Mutating a nanobody against an HPt domain

A phenylalanine on one helix of the target, an HPt domain-containing protein from a Chitinophagaceae bacterium, lies where the CDR2 and CDR3 loops of a 124-residue nanobody meet. All structures and outcomes here are computed predictions, untested by experiment.

Target sequence: MSYNFNPRIDRDFIISMYEEDYPYIAEVFSTTYNQLEPELQLLKQTYFKNDLEATRRLVHKLKPAYGFVGLKEIEALCQDFENRCQTATTTSDLSASFHALMPALEEGCDIIKQEIEKLTAYKP

Starting nanobody: QVQLQESGGGLVQAGGSLRLSCAASGRTSSVKFMGWFRQAPGKEREFVAAIHWSSGFSYDADSVKGRFAISRDNAKNTVYLQMNSLKPEDTAVYYCAAARLPPRNLARLENAYWGQGTQVTVSS

Predicted structure:
């Protein structure tokens, strides 16, 4: 029986980083999820308090977390948002970008959670 | 066990550069990530930068973005931290770390190996 990642996850990247060590991959996904869950809540609060610099710092921190689990499109959205922060003066300048980013981050967190369940149940 | 030996610390003027090195020895086959943390007097240890050993994937803390660069030399089992545009706020003891899991914020590095630290002092 072979293991199949969610199609949103870059399988080739995961295998290049972690080989086929599925218990280790599960550990990476679990530690990543535990970091992301509270930080997404903080990101929402920070954005709506109009704290541009703290918002940018949080997105910078979240970016590699999605990278570790092969969610490359979400990682790229984080990078794009961070780039747009460089020219913004308030968070309202970022409204369209944040509206696109936040649902993607939340969906990514759900994907990670579901993948942990699959990895934990996998018996090679 | 893994032993880590840092070098390259010292006194440098603000705006200057310094390069830290950390050589790993011992049973290094289980190490997947290496990186740098720092601790200023009276403050908690904070993440600076890390690199995935086999792929070269790297990431950094916001406070050093664009100024510090982490790299590795696989043949020498050594990781480097190139520190440019140094500020007095960068003054700290810098610790090399090696771990199986991606190092992040300081809170959960229970399975990491640490070096003894090297002092970096940036004068104004």
């Amino acid at each position: 029986m072979s293991y199949n990642f969610n199609p949103r996850i870059d399988r080739d990247f995961i295998i290049s980083m972690y080989e086929e060590d599925y218990p280790y991959i599960a550990e990476v996904f679990s530690t990543t999820y535990n970091q992301l869950e509270p930080e997404l809540q903080l990101l929402k609060q920070t954005y709506f308090k109009n704290d541009l610099e703290a918002t940018r710092r949080l997105v910078h921190k979240l970016k590699p977390a999605y990278g570790f689990v092969g969610l490359k499109e979400i990682e790229a959205l984080c990078q794009d948002f961070e780039n747009r922060c460089q020219t913004a003066t308030t968070t309202s300048d970022l409204s369209a970008s944040f509206h696109a980013l936040m649902p993607a981050l939340e969906e990514g967190c759900d994907i990670i959670k579901q993948e942990i369940e699959k990895l934990t149940a996998y018996k090679p | 066990q893994v032993q880590l030996q840092e070098s390259g610390g010292g006194l440098v003027q603000a705006g200057g550069s310094l390069r830290l090195s950390c050589a790993a020895s011992g049973r290094t086959s289980s190490v997947k990530f290496m990186g740098w943390f720092r601790q200023a007097p009276g403050k908690e240890r904070e993440f600076v930068a890390a690199i995935h050993w086999s792929s070269g994937f790297s990431y950094d803390a916001d406070s050093v973005k664009g100024r510090f660069a982490i790299s590795r030399d696989n043949a020498k089992n050594t990781v480097y931290l190139q520190m440019n545009s140094l500020k007095p706020e960068d003054t700290a003891v810098y610790y090399c770390a090696a771990a199986r899991l991606p190092p992040r914020n300081l809170a959960r590095l229970e399975n990491a190996y640490w070096g003894q630290g090297t002092q970096v002092t940036v004068s104004s």

Numbering runs sequentially along each chain, without an antibody scheme. The phenylalanine is target Phe68, which forms a hydrophobic surface with Met17, Val28 and Pro64. Every mutation is in the binder, and each mutant is compared with the incumbent, the best design so far.

The first mutation, p.Ala107Trp, enlarges a CDR3 residue that has no steady contact with the target. It appears inconsequential for predicted binding, and the incumbent stays. The tryptophan rests on target Lys61 and binder Pro103 reaches target Phe68, but added contact need not bring a gain.

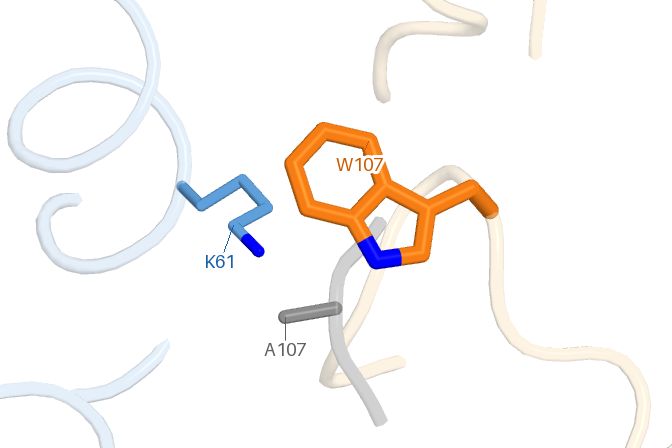
Position 107 in p.Ala107Trp beside target Lys61, with the old side chain gray, the new one orange and the target blue. Here and below, any dashes link polar atoms that lie close in one sampled model; only those that persist from model to model count as bonds in the text.

In CDR2, p.Ser55Tyr replaces a serine that grazes target Met17. The binder ends up with worse predicted binding, so serine stays. The mutant cannot be placed reliably on the target, perhaps because the ring has too little room.

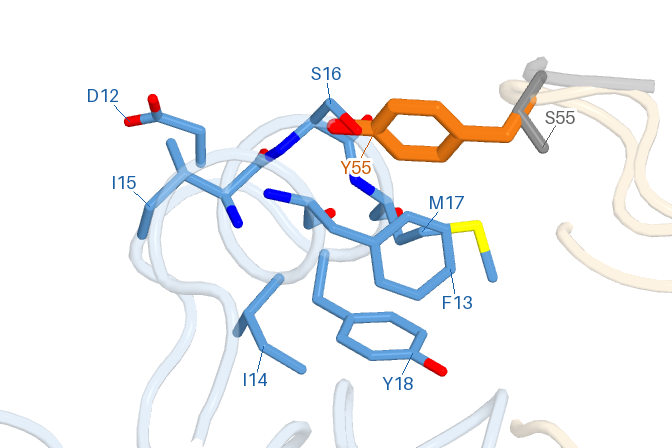
The p.Ser55Tyr site with target Asp12 through Tyr18.

Also in CDR2, p.Tyr59Val removes a ring lying against target Pro64 and Phe68. The computed effect on binding is about null, and tyrosine is kept. Valine touches both residues too, which may be all this design needs here.

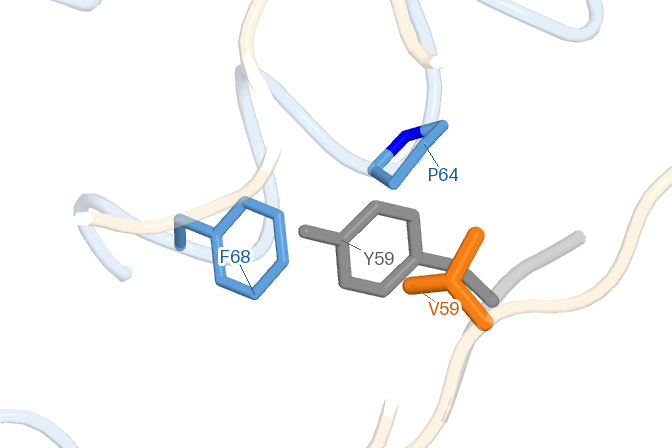
The p.Tyr59Val site with target Pro64 and Phe68.

The mutation p.Phe57Tyr adds a hydroxyl to a CDR2 ring that sits on target Met17 and Phe68. The predicted outcome is a far more stable complex, and this mutant becomes the incumbent. Tyrosine keeps both contacts, adds target Phe13 and Gly67, and hydrogen bonds to Glu75. Binder Arg104 also gains bonds to target Glu39 and the Lys61 backbone. The hydroxyl probably anchors the ring by finding a polar partner at the edge of the hydrophobic surface.

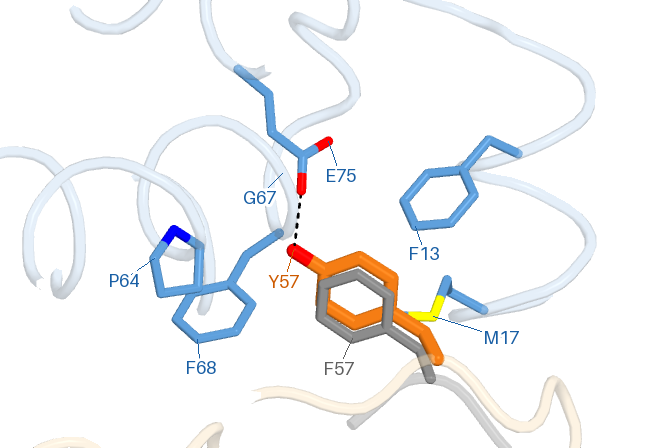
The p.Phe57Tyr site with target Phe13, Met17, Phe68 and Glu75.

In CDR3, p.Leu101Arg puts a charge where leucine nestles against target Tyr24, Glu27 and Val28. Predicted binding goes down sharply, and leucine stays. Arginine keeps Tyr24 but trades the others for a salt bridge to target Asp21. The binder shifts, and its His52 and Tyr57 lose contacts with target Met17. The new ion pair seems a poor substitute for leucine's snug fit.

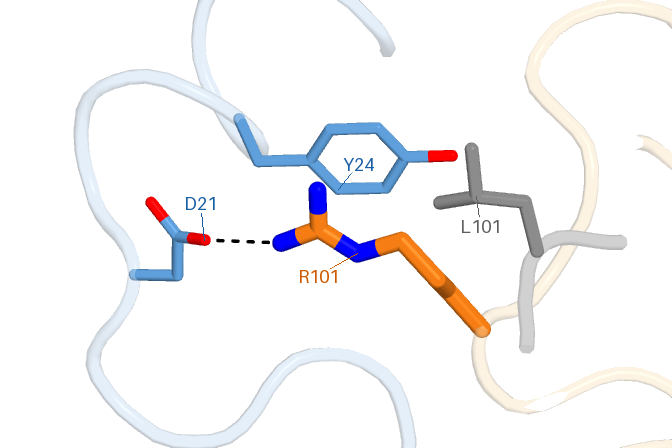
The p.Leu101Arg site with target Asp21 and Tyr24.

Now p.Ala107Trp is made on the Tyr57 incumbent, where the alanine still has no lasting target contact. With it, the binder is predicted to grip far worse, so alanine remains. Tryptophan again meets target Lys61, but binder Lys32 leaves target Tyr24 and binder Asp60 loses a hydrogen bond to target His60. The bulk may disturb how this incumbent sits, a reminder that a mutation's effect depends on its background.

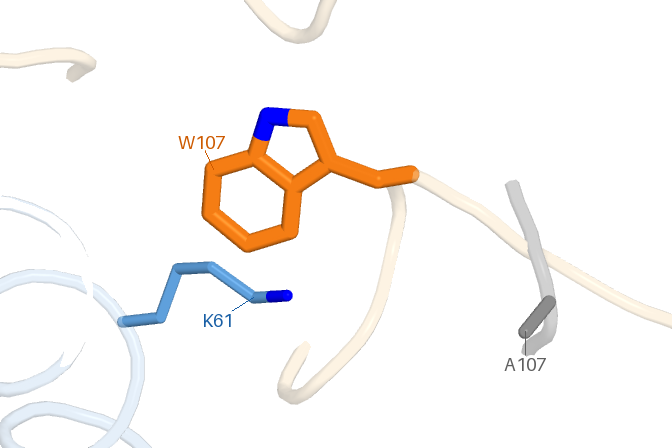
The p.Ala107Trp site with target Lys61.

The mutation p.Arg104Asp reverses a CDR3 charge. The arginine forms a salt bridge with target Glu39, hydrogen bonds to Gln35 and the Lys61 backbone, and lies against Lys61 and Phe68. The change appears detrimental to predicted binding and is dropped. Aspartate keeps only Phe68, probably being too short for the other partners and repelled by Glu39.

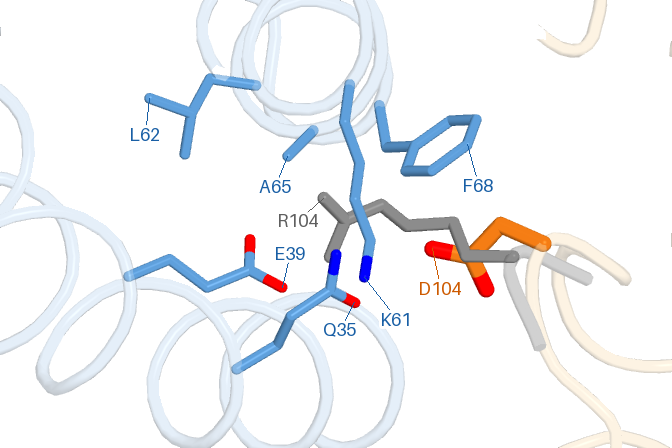
The p.Arg104Asp site with target Gln35, Glu39, Lys61 and Phe68.

With p.Tyr57Asn, a small amide replaces the ring that touches target Phe13, Met17, Gly67 and Phe68 and bonds to Glu75. The binder ends up binding far worse in the prediction, and tyrosine stays. Asparagine touches target Ser16 and Met17 and bonds to the Ser16 backbone, while the binder moves and its Asp60 loses its bonds to target His60. A polar group without the ring seems insufficient.

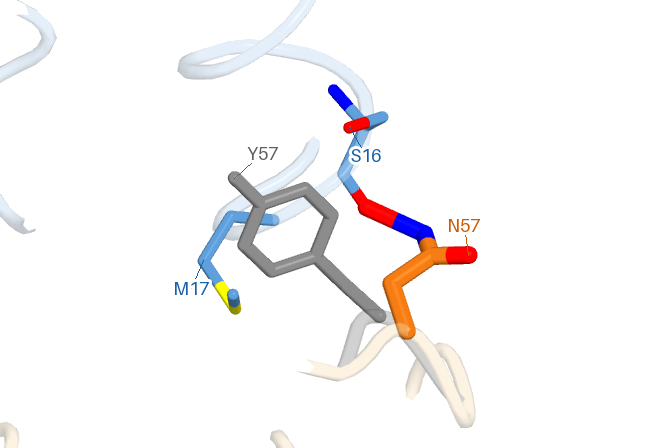
The p.Tyr57Asn site with target Ser16 and Met17.

Next, p.Tyr59Leu substitutes an aliphatic chain for the ring on target Pro64 and Phe68. The computed effect on binding is strongly unfavorable, so the incumbent stands. Leucine holds Phe68 but misses Pro64, and binder Asp60 and Asp62 lose hydrogen bonds to target His60. Valine kept Pro64, so shape may matter more than greasiness, although valine was tried in an earlier background.

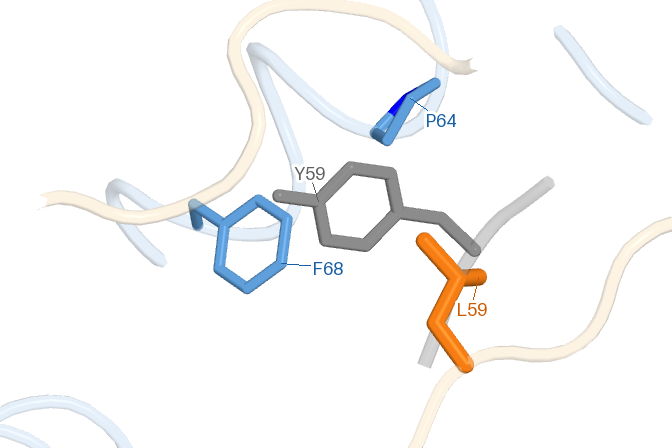
The p.Tyr59Leu site with target Pro64 and Phe68.

In CDR3, p.Arg108Thr shortens a side chain that leans on target Thr31 and Gln35. The mutation is predicted to stabilize the complex and is carried forward. Threonine touches only Gln35, so the contacts do not explain the gain.

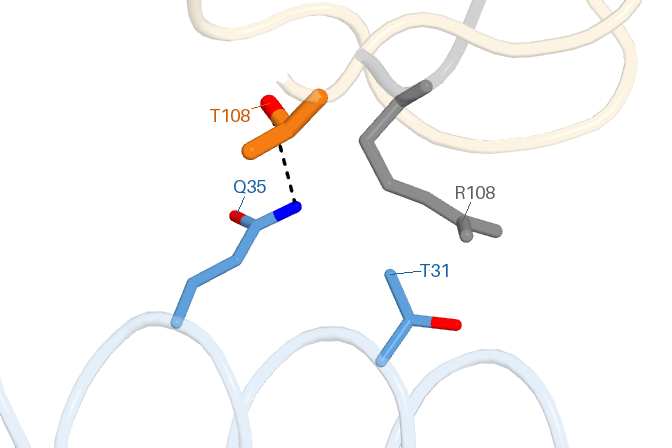
The p.Arg108Thr site with target Thr31 and Gln35.

The mutation p.Ser55Ala strips the hydroxyl from a serine that now brushes target Ser16 and Met17. Predicted binding goes up, giving a new incumbent. Alanine settles onto Met17, binder Phe33 reaches target Tyr18, and binder Tyr57 adds packing against target Pro64 and Glu75. Together with the tyrosine mutant at position 55, this suggests a tight spot suited to a small nonpolar group.

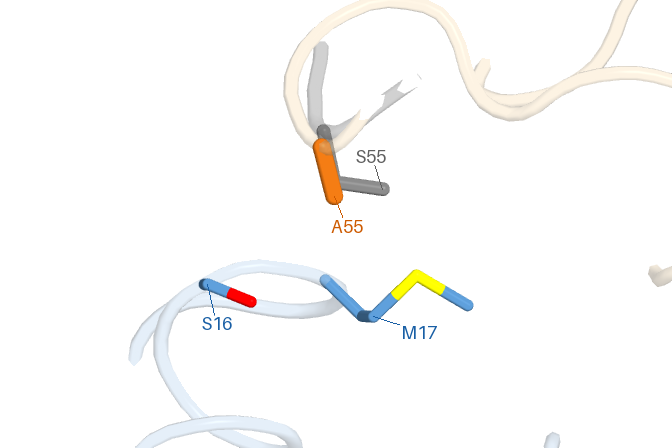
The p.Ser55Ala site with target Ser16 and Met17.

With p.Tyr57Phe, the ring that contacts target Phe13, Met17, Pro64, Gly67 and Phe68 gives up the hydroxyl bonded to Glu75. This binder is expected to grip far worse, and tyrosine is retained. No dependable bound arrangement emerges. The result supports an anchoring role for the hydroxyl, though it is unclear why the starting design could be placed without it.

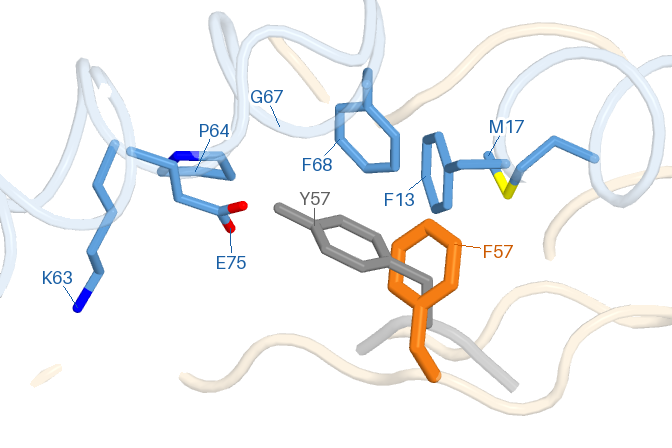
The p.Tyr57Phe site with target Phe13, Met17, Pro64, Phe68 and Glu75.

The mutation p.Thr108Asn exchanges a threonine, by now only skimming target Gln35, for another small polar residue. It appears to matter little for predicted binding, so threonine stays. Asparagine lightly touches target Thr31 and Gln35, and probably neither side chain contributes much directly.

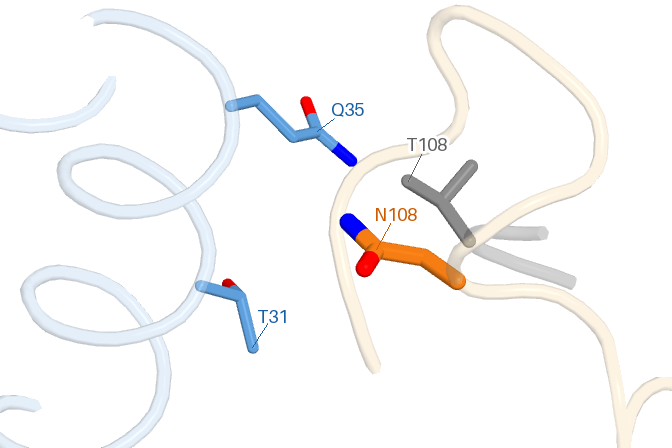
The p.Thr108Asn site with target Thr31 and Gln35.

In CDR1, p.Phe33Arg replaces a ring resting on target Met17 and Tyr18. The binder ends up with far worse modelled binding, and the mutant is set aside. Its position on the target is uncertain, but burying a charge against these residues is likely to be costly.

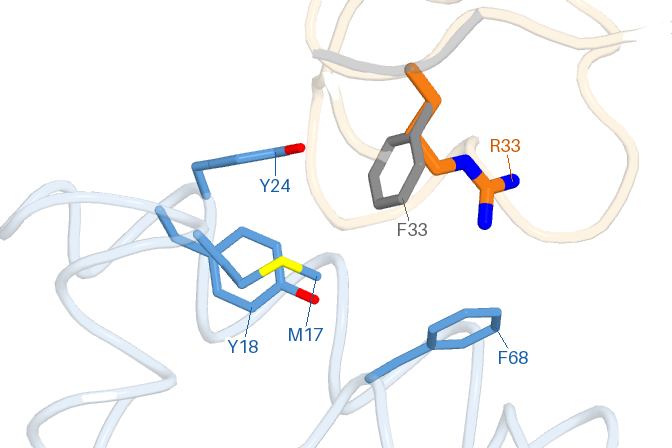
The p.Phe33Arg site with target Met17, Tyr18, Tyr24 and Phe68.

The mutation p.Tyr59Lys brings a flexible, charged chain to where tyrosine covers target Pro64 and Phe68. Its predicted effect on binding is highly unfavorable, and the incumbent holds. There is no trustworthy complex to inspect. Lysine plausibly fails to cover this nonpolar patch as tyrosine and valine do.

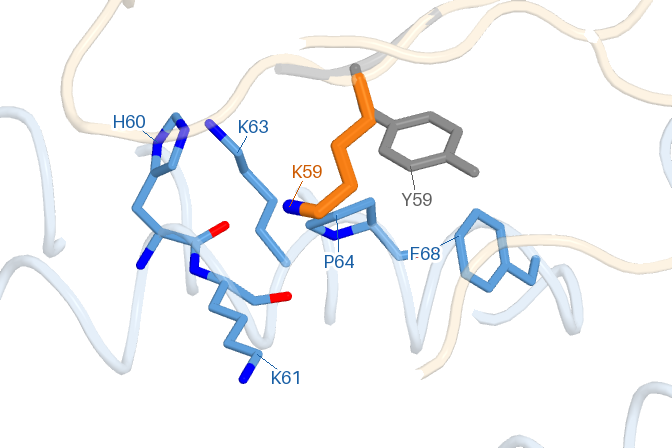
The p.Tyr59Lys site with target His60, Lys63, Pro64 and Phe68.

With p.Arg104Tyr, an aromatic ring replaces the arginine that engages target Gln35, Glu39, Lys61 and Phe68. The computed outcome is a greatly destabilized complex, so arginine stays. Tyrosine touches target Thr31, Thr32, Gln35, Ala65 and Phe68 and hydrogen bonds to Thr32. Like aspartate, however, it lacks the bonds to Glu39 and the Lys61 backbone, and broader packing apparently cannot replace them.

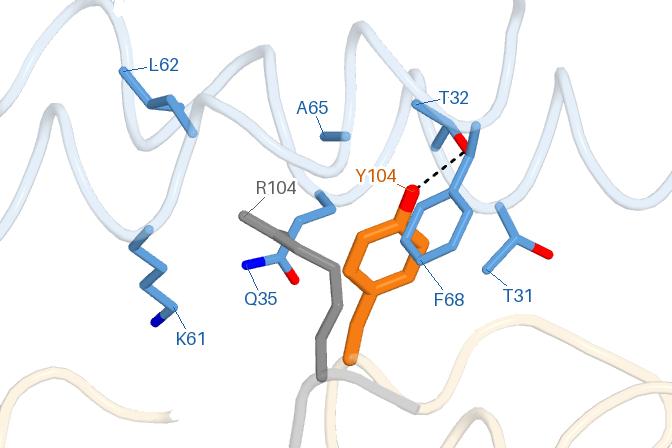
The p.Arg104Tyr site with target Thr31, Thr32, Gln35, Lys61 and Phe68.

The best design carries p.Ser55Ala, p.Phe57Tyr and p.Arg108Thr. It is predicted to bind far better than the starting nanobody, and its interface is modelled with confidence.

Final nanobody: QVQLQESGGGLVQAGGSLRLSCAASGRTSSVKFMGWFRQAPGKEREFVAAIHWSAGYSYDADSVKGRFAISRDNAKNTVYLQMNSLKPEDTAVYYCAAARLPPRNLATLENAYWGQGTQVTVSS

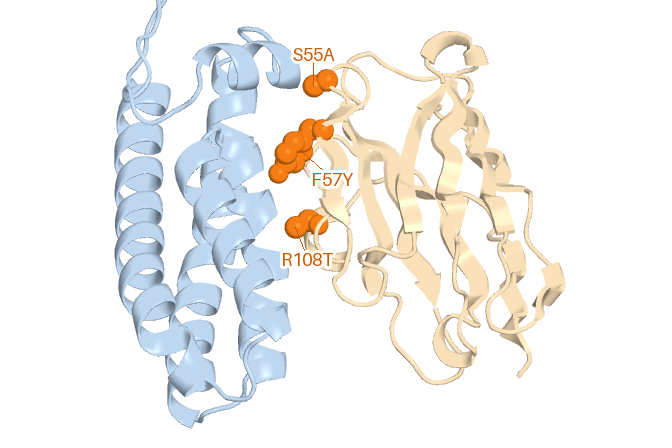
The final complex, with the target pale blue, the binder pale orange and the side chains that differ from the start as orange spheres.

The predictions favor a binder that covers the target's Met17, Pro64 and Phe68 closely and meets the polar groups around them. Binder position 57 wants tyrosine, with a ring for packing and a hydroxyl for target Glu75. Position 104 wants arginine, which reaches target Glu39 and the Lys61 backbone. Binder Phe33 and Leu101 supply hydrophobic packing, and position 59 is best served by a side chain touching both target Pro64 and Phe68. Small residues suit the margins, with alanine at 55 and 107 and threonine or asparagine at 108. The binder's framework residues Asp60, Asp62 and Lys65 also contact the target around His60, though no mutant tests them.

The predictions disfavor positive charge at binder positions 33, 59 and 101, leucine at 59, large rings at 55 or, alongside Tyr57, at 107, and new contacts bought at the cost of those made by Tyr57 and Arg104.